The starting design was a 112-residue nanobody set against a dual specificity protein phosphatase 13-like protein from Cyprininae, lying across a helical face and the neighbouring strands. Structures and effects on binding were all computed, and none was measured.

Target sequence: CFNSCILSICRSVANDRFSVWKLGITRVLNAAHGKMHCQGSHQFYGSTVEYYGVPADDSPSFNLSVYFHPCADYIKEVLSSPGERVLVHCAVGVSRSASLVLAYLMIHQHLSLLEAIKTVKEHRWIFPNRGFLKQLRALDATLR

Starting nanobody: EVQLVESGGGLVQAGGSLRLSCVASGIILSKSVNAWYRQPPGNERDWVATISKTGTSYADSVKGRFTVSRDNAKNTLYLQMNSLEPEDTATYYCWDMRGGIWGQGTLVTVSS

The predicted pose of the binder on its target:
Amino acid sequence: CFNSCILSICRSVANDRFSVWKLGITRVLNAAHGKMHCQGSHQFYGSTVEYYGVPADDSPSFNLSVYFHPCADYIKEVLSSPGERVLVHCAVGVSRSASLVLAYLMIHQHLSLLEAIKTVKEHRWIFPNRGFLKQLRALDATLR
Amino acid sequence: EVQLVESGGGLVQAGGSLRLSCVASGIILSKSVNAWYRQPPGNERDWVATISKTGTSYADSVKGRFTVSRDNAKNTLYLQMNSLEPEDTATYYCWDMRGGIWGQGTLVTVSS
Repeated sequence: CFNSCILSICRSVANDRFSVWKLGITRVLNAAHGKMHCQGSHQFYGSTVEYYGVPADDSPSFNLSVYFHPCADYIKEVLSSPGERVLVHCAVGVSRSASLVLAYLMIHQHLSLLEAIKTVKEHRWIFPNRGFLKQLRALDATLR
Repeated sequence: EVQLVESGGGLVQAGGSLRLSCVASGIILSKSVNAWYRQPPGNERDWVATISKTGTSYADSVKGRFTVSRDNAKNTLYLQMNSLEPEDTATYYCWDMRGGIWGQGTLVTVSS
């Protein structure tokens, strides 16, 4: 499984078209679609980047878990396609997008929540909020 | 105007079968990831099934009993529900990722 890396959970890269181009990113999943400080759209990235948005709030009361499986399936679809790279981001880059990446690793790479957190932390800092962590723990329990 | 409309819900006996439909207008389902969800009375909305270009996936509670499919010519998403149990009683919703929208739901009641 040598091409299964998820490229980035990074808001500054997402807002910089040159950085997106330089990293070879072809797909964007914006976990903060339509929220303050998030500028992503199909028009922003042009025709070479496919854009999908999830309108998540970074609030412990927001039910992000309804998006875990569909977004994980999408990430798997992109990473299964040769030459495709996906950027998963949100406004802050440590909670919403991180939670979707963790869910992908748990569902499709069969990692426990702890293993998924360890894997992502090797590359960047993440801090899912308390509500998202509770939702991820519930997912972990159902995947056992 | 983008719209998803579910139909096919109703009352069915335990062990029975039902097929739900979700007709889309204003969007093309085959270009997106689609999903079915259900909300049991008094509970949170739960994920049921997903269909994408590369395949399908199912919640453990419905594997082997439910099948998601779509008809691209009719722009319609389907959920075939077999071996229904009272615990499957819920309002069922379709969802489209690219459009970011939900349908209004269709009620399924499974009686013993």

Numbering runs sequentially along each chain, not by an antibody scheme. The nanobody's Tyr37, Trp47 and Trp95 covered the target's Val66, Tyr67, His69 and Pro70. In CDR2, Thr50 and Ser57 met the target's Asp73, while Lys53 and Thr54 rested on its Glu77. In CDR1, Val33 lay against the target's Tyr74, and Lys31 made a backbone hydrogen bond to its Tyr52. From CDR3, Met97 reached into a largely hydrophobic patch, and Arg98 paired with the target's Glu50.

Glutamine in place of Thr54, in CDR2, yielded a looser predicted binder than the start. Threonine had rested against the target's Glu77, but the mutant could not be placed reliably, leaving no new contacts to read. A compact side chain may suit this spot better than a long, flexible one.

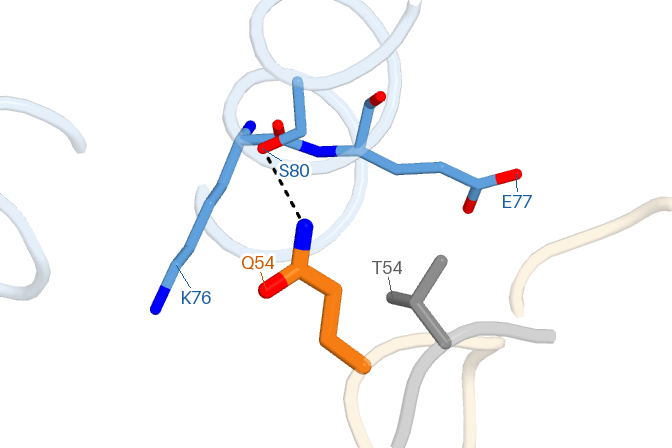
Glutamine in place of Thr54 near the target's Lys76, Glu77 and Ser80, with the old side chain gray, the new one orange and target residues blue. Throughout, dashed lines are the polar contacts of just the one model drawn; the discussion ignores those that don't recur across predictions.

My read on arginine in place of Lys53, also in CDR2, was a probable gain in predicted affinity. Lysine had only leaned on the target's Glu77. Arginine kept that contact and formed salt bridges to both Glu77 and Glu50. Its broad guanidinium group can span carboxylates, which apparently outweighed coming close to the target's positive Arg27. This mutant became the best design so far.

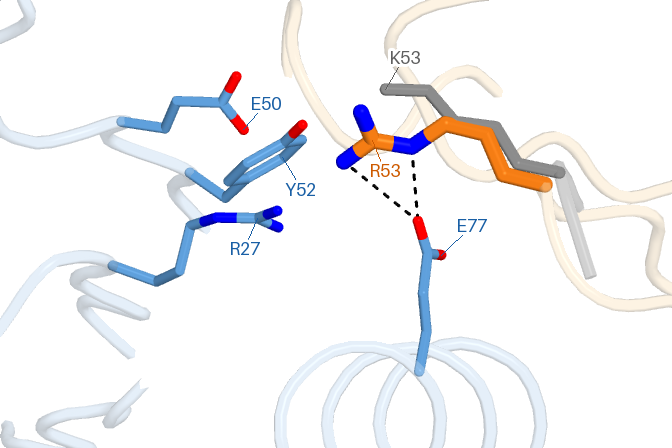
Arginine in place of Lys53, with the target's Arg27, Glu50, Tyr52 and Glu77.

The verdict on lysine in place of Gly100, in CDR3, was impaired predicted binding. Glycine had just grazed the target's Gly53. Lysine lay against both Gly53 and His33 of the target, but the nanobody's Trp102 lost contact with the target's Tyr67. Accommodating the long side chain may have cost more nearby than it gained. Glycine stayed.

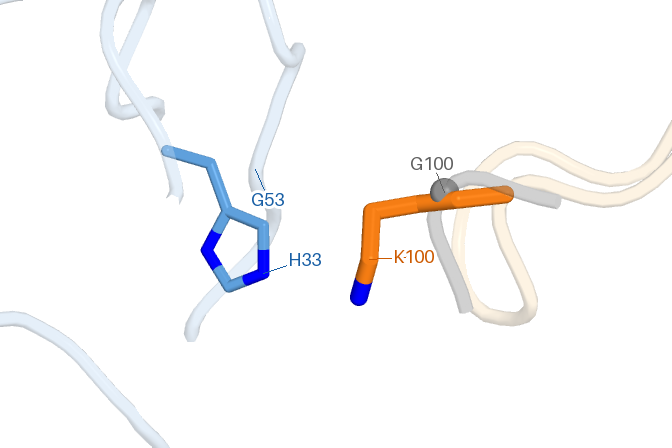
Lysine in place of Gly100, with the target's His33 and Gly53.

The sequence with arginine in place of Met97, in CDR3, was predicted to bind far more loosely. Methionine had nestled among the target's Leu29, Tyr52, Cys71 and Tyr74, whereas the mutant had no trustworthy placement. Burying a charge in such greasy surroundings was the likely problem, and methionine was kept.

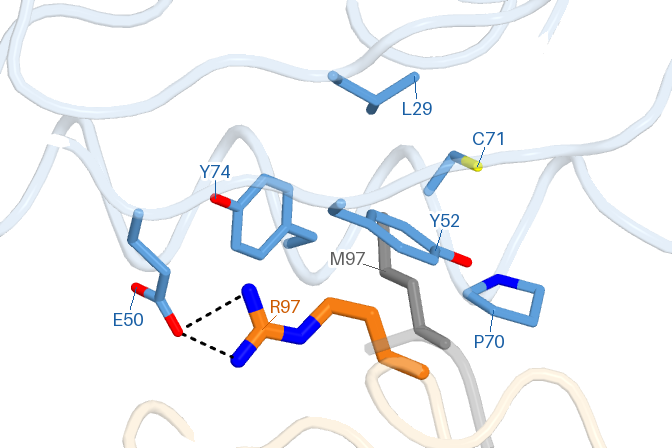
Arginine in place of Met97, with the target's Leu29, Tyr52, Cys71 and Tyr74.

Serine in place of Ala35, in CDR1, disfavored complex formation in the prediction. Both residues only brushed the target's Pro70, but in the mutant the nanobody's Trp47 no longer lay against that proline. A hydroxyl beside this nonpolar contact may have unsettled it. Alanine remained.

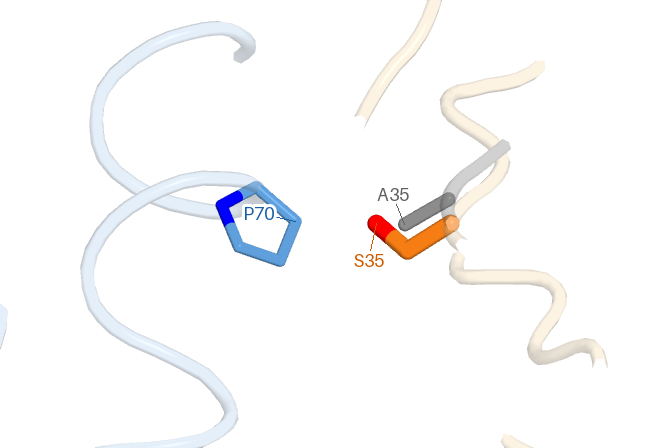
Serine in place of Ala35, with the target's Pro70.

Tyrosine in place of Arg53, set against the best design so far, was predicted to be weaker. Arginine had bridged the target's Glu50 and Glu77, and the tyrosine mutant gave no dependable model of the complex. A neutral ring cannot form those salt bridges, which plausibly explained the loss. Arginine stayed.

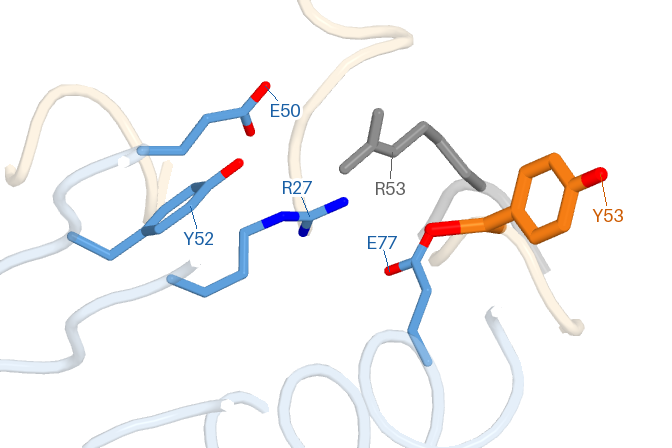
Tyrosine in place of Arg53, with the target's Arg27, Glu50, Tyr52 and Glu77.

Serine in place of Gly100 yielded a tighter predicted binder. Like glycine, serine skimmed the target's Gly53, and it also came lightly against Pro55. Such faint contacts did not explain the gain well. Serine may have steadied the loop, being less flexible than glycine without the bulk of lysine. The substitution was carried forward.

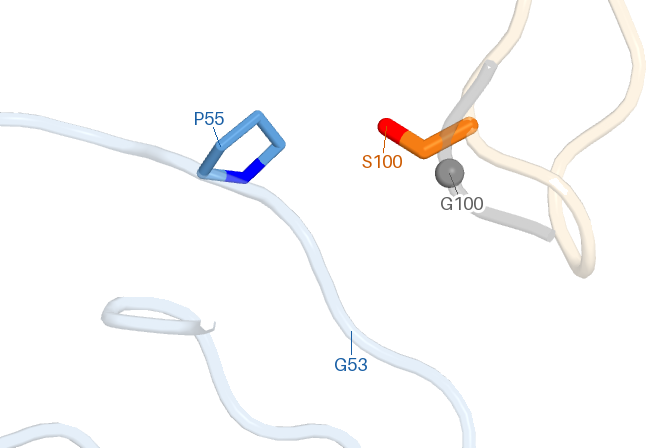
Serine in place of Gly100, with the target's Gly53 and Pro55.

My read on aspartate in place of Ser100 was probably no real difference in predicted affinity. Aspartate sat more firmly against the target's Pro55 but gave up the light touch on its Gly53. With serine and aspartate alike and lysine worse, the position seemed to prefer a short polar side chain. Serine was retained.

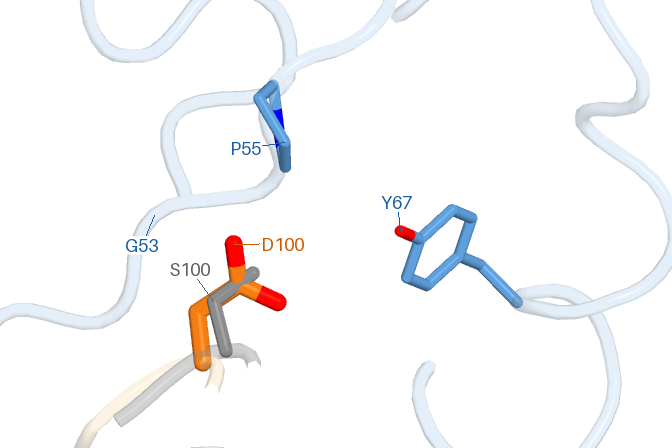
Aspartate in place of Ser100, with the target's Gly53, Pro55 and Tyr67.

Threonine in place of Ser32, in CDR1, went down as an equivalent predicted binder. Each residue made only glancing contact with the target's Tyr52, so the added methyl group apparently found nothing to engage. Serine stayed.

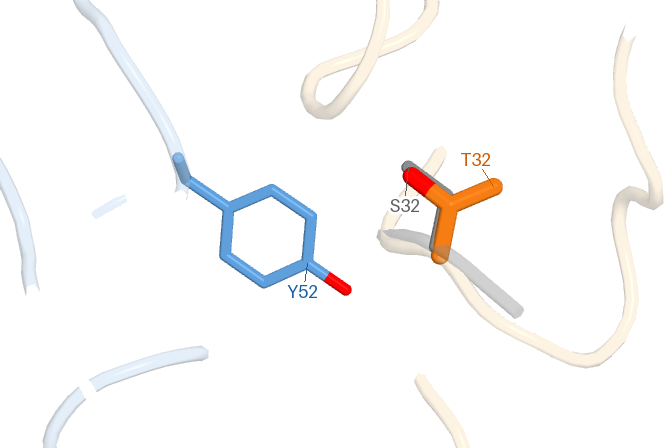
Threonine in place of Ser32, with the target's Tyr52.

The sequence with aspartate in place of Ser52, in CDR2, was predicted to bind much more loosely. Serine had sat just within reach of the target's Glu77, and the mutant could not be positioned with any certainty. A carboxylate beside the target's Asp73 and Glu77 would probably be repelled. The substitution was dropped.

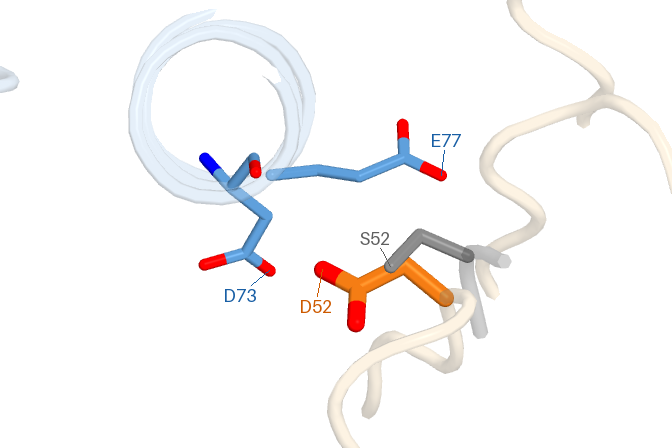
Aspartate in place of Ser52, with the target's Asp73 and Glu77.

Asparagine in place of Ser52 was predicted to favor complex formation. Where serine had hardly reached the target's Glu77, asparagine lay against it and hydrogen-bonded to it and to the backbone of Asp73. Asparagine is close to aspartate in shape but is neutral and can donate hydrogen bonds, so the contrast suggested that charge had been aspartate's problem. This became the best design so far.

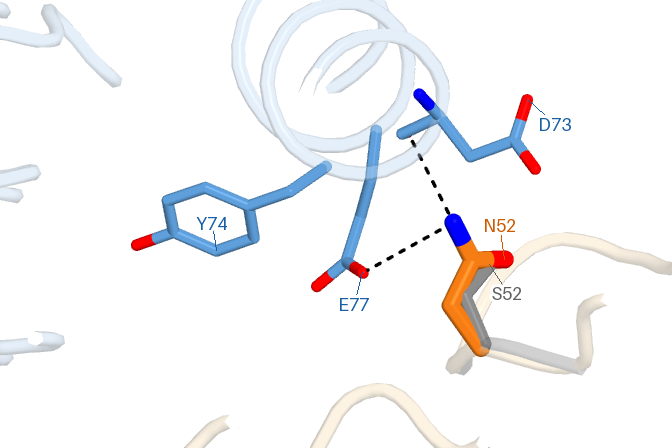
Asparagine in place of Ser52, with the target's Asp73, Tyr74 and Glu77.

Asparagine in place of Ser57, in CDR2, was computed to be equivalent to the best design so far. It preserved serine's hydrogen bond to the target's Asp73 and added some packing against that residue. Either neutral donor seemed adequate, and serine was kept.

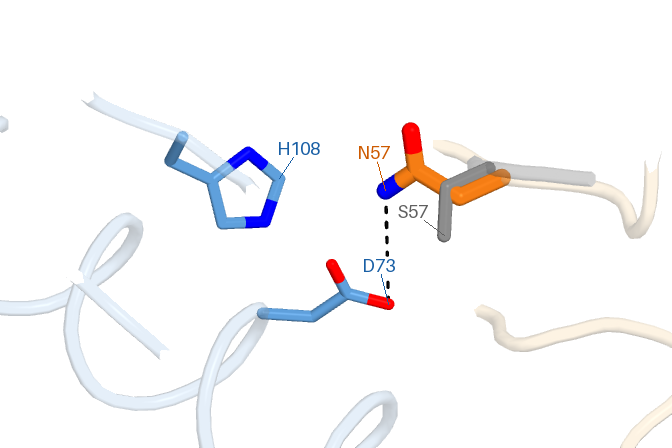
Asparagine in place of Ser57, with the target's Asp73 and His108.

Threonine in place of Asn52 yielded about the same predicted affinity. Threonine lost asparagine's hydrogen bonds and instead rested against the target's Asp73, while the nanobody's Arg53 gained a backbone hydrogen bond to the target's Glu77. Asparagine's particular bonds were therefore replaceable. The position seemed to reward a neutral residue a little larger than serine. Asparagine stayed.

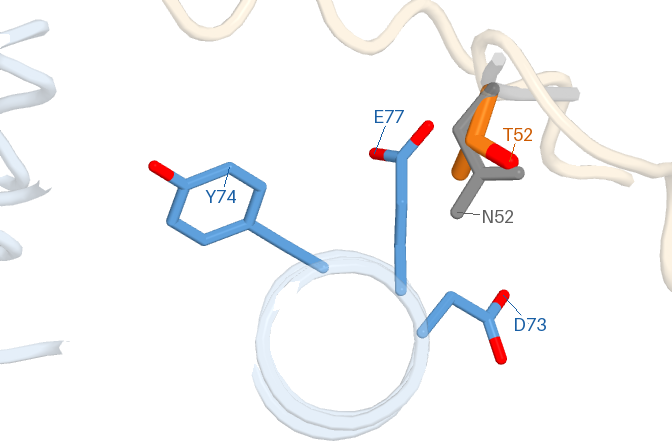
Threonine in place of Asn52, with the target's Asp73, Tyr74 and Glu77.

My read on leucine in place of Val33 together with threonine in place of Ser57 was a probable gain in predicted affinity. In CDR1, valine had contacted only the target's Tyr74, while the longer leucine also reached Pro70 and Asp73. In CDR2, threonine kept the hydrogen bond to the target's Asp73 and added packing there. Fuller coverage of the helix was a plausible cause, but neither substitution was tried alone, so the credit could not be divided. Both were carried forward.

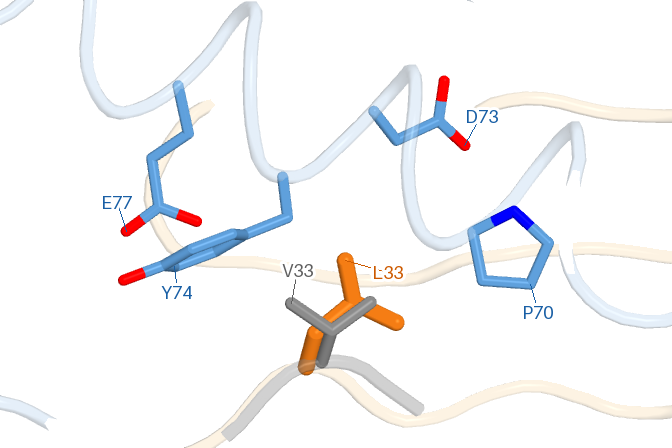
Leucine in place of Val33, with the target's Pro70, Asp73, Tyr74 and Glu77.

The verdict on threonine in place of Met97 was severely impaired predicted binding. Threonine held on to the target's Tyr52 and made a backbone-to-backbone hydrogen bond with its Gly53, but lost Cys71 and Tyr74. The nanobody's Trp95 gained contact with the target's Tyr52, while its Lys31 and Arg98 lost theirs, and its Asn52 no longer hydrogen-bonded to the target's Glu77. Taken with the arginine mutant, this suggested that the patch needed both length and nonpolar character. Methionine stayed.

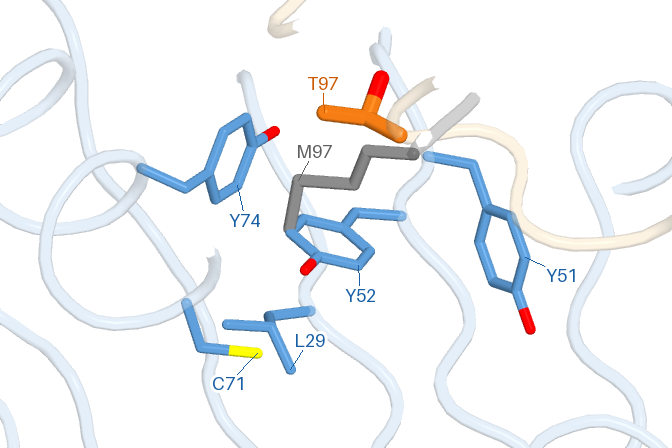
Threonine in place of Met97, with the target's Leu29, Tyr52, Cys71 and Tyr74.

The sequence with serine in place of Leu33 was predicted to bind far more weakly. Leucine had covered the target's Pro70, Asp73 and Tyr74, whereas serine merely brushed its Tyr52, Tyr74 and Glu77. The nanobody's Asn52 also lost its hydrogen bond to the target's Glu77. Removing hydrophobic bulk probably left a gap and loosened the neighbouring CDR2. Leucine was retained.

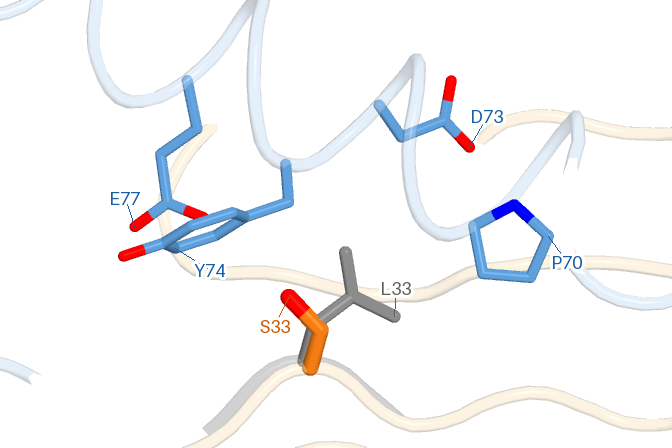
Serine in place of Leu33, with the target's Pro70, Asp73, Tyr74 and Glu77.

The best design overall carried Leu33, Asn52, Arg53, Thr57 and Ser100. It was predicted to bind far better than the start, with a confidently modelled interface. In that model, its Ser100 hydrogen-bonded to the backbone of the target's Gly53, and its Arg98 lay against the target's Tyr52 without the original salt bridge to Glu50.

Final nanobody: EVQLVESGGGLVQAGGSLRLSCVASGIILSKSLNAWYRQPPGNERDWVATINRTGTTYADSVKGRFTVSRDNAKNTLYLQMNSLEPEDTATYYCWDMRGSIWGQGTLVTVSS

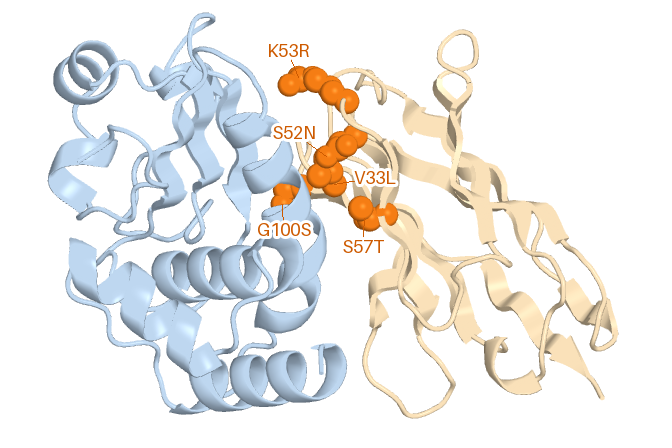
The whole final complex, with the target pale blue, the nanobody pale orange and the side chains that differ from the start as orange spheres.

The predictions favored a binder that met this target's hydrophobic surface with nonpolar bulk: methionine at nanobody position 97 against the target's Tyr52, Cys71 and Tyr74, and an aliphatic residue such as leucine at 33 over its Pro70 and Tyr74. The nanobody's Tyr37, Trp47 and Trp95 covered the stretch from the target's Val66 to Pro70, though they were never varied. Along the target's acidic Glu50, Asp73 and Glu77, the predictions favored arginine at nanobody position 53, asparagine or threonine at 52, and a small neutral hydrogen-bond donor at 57. A short polar residue suited 100. They weighed most heavily against arginine or threonine at 97, serine at 33 and a negative charge at 52, and also against tyrosine at 53, glutamine at 54, serine at 35 and lysine at 100.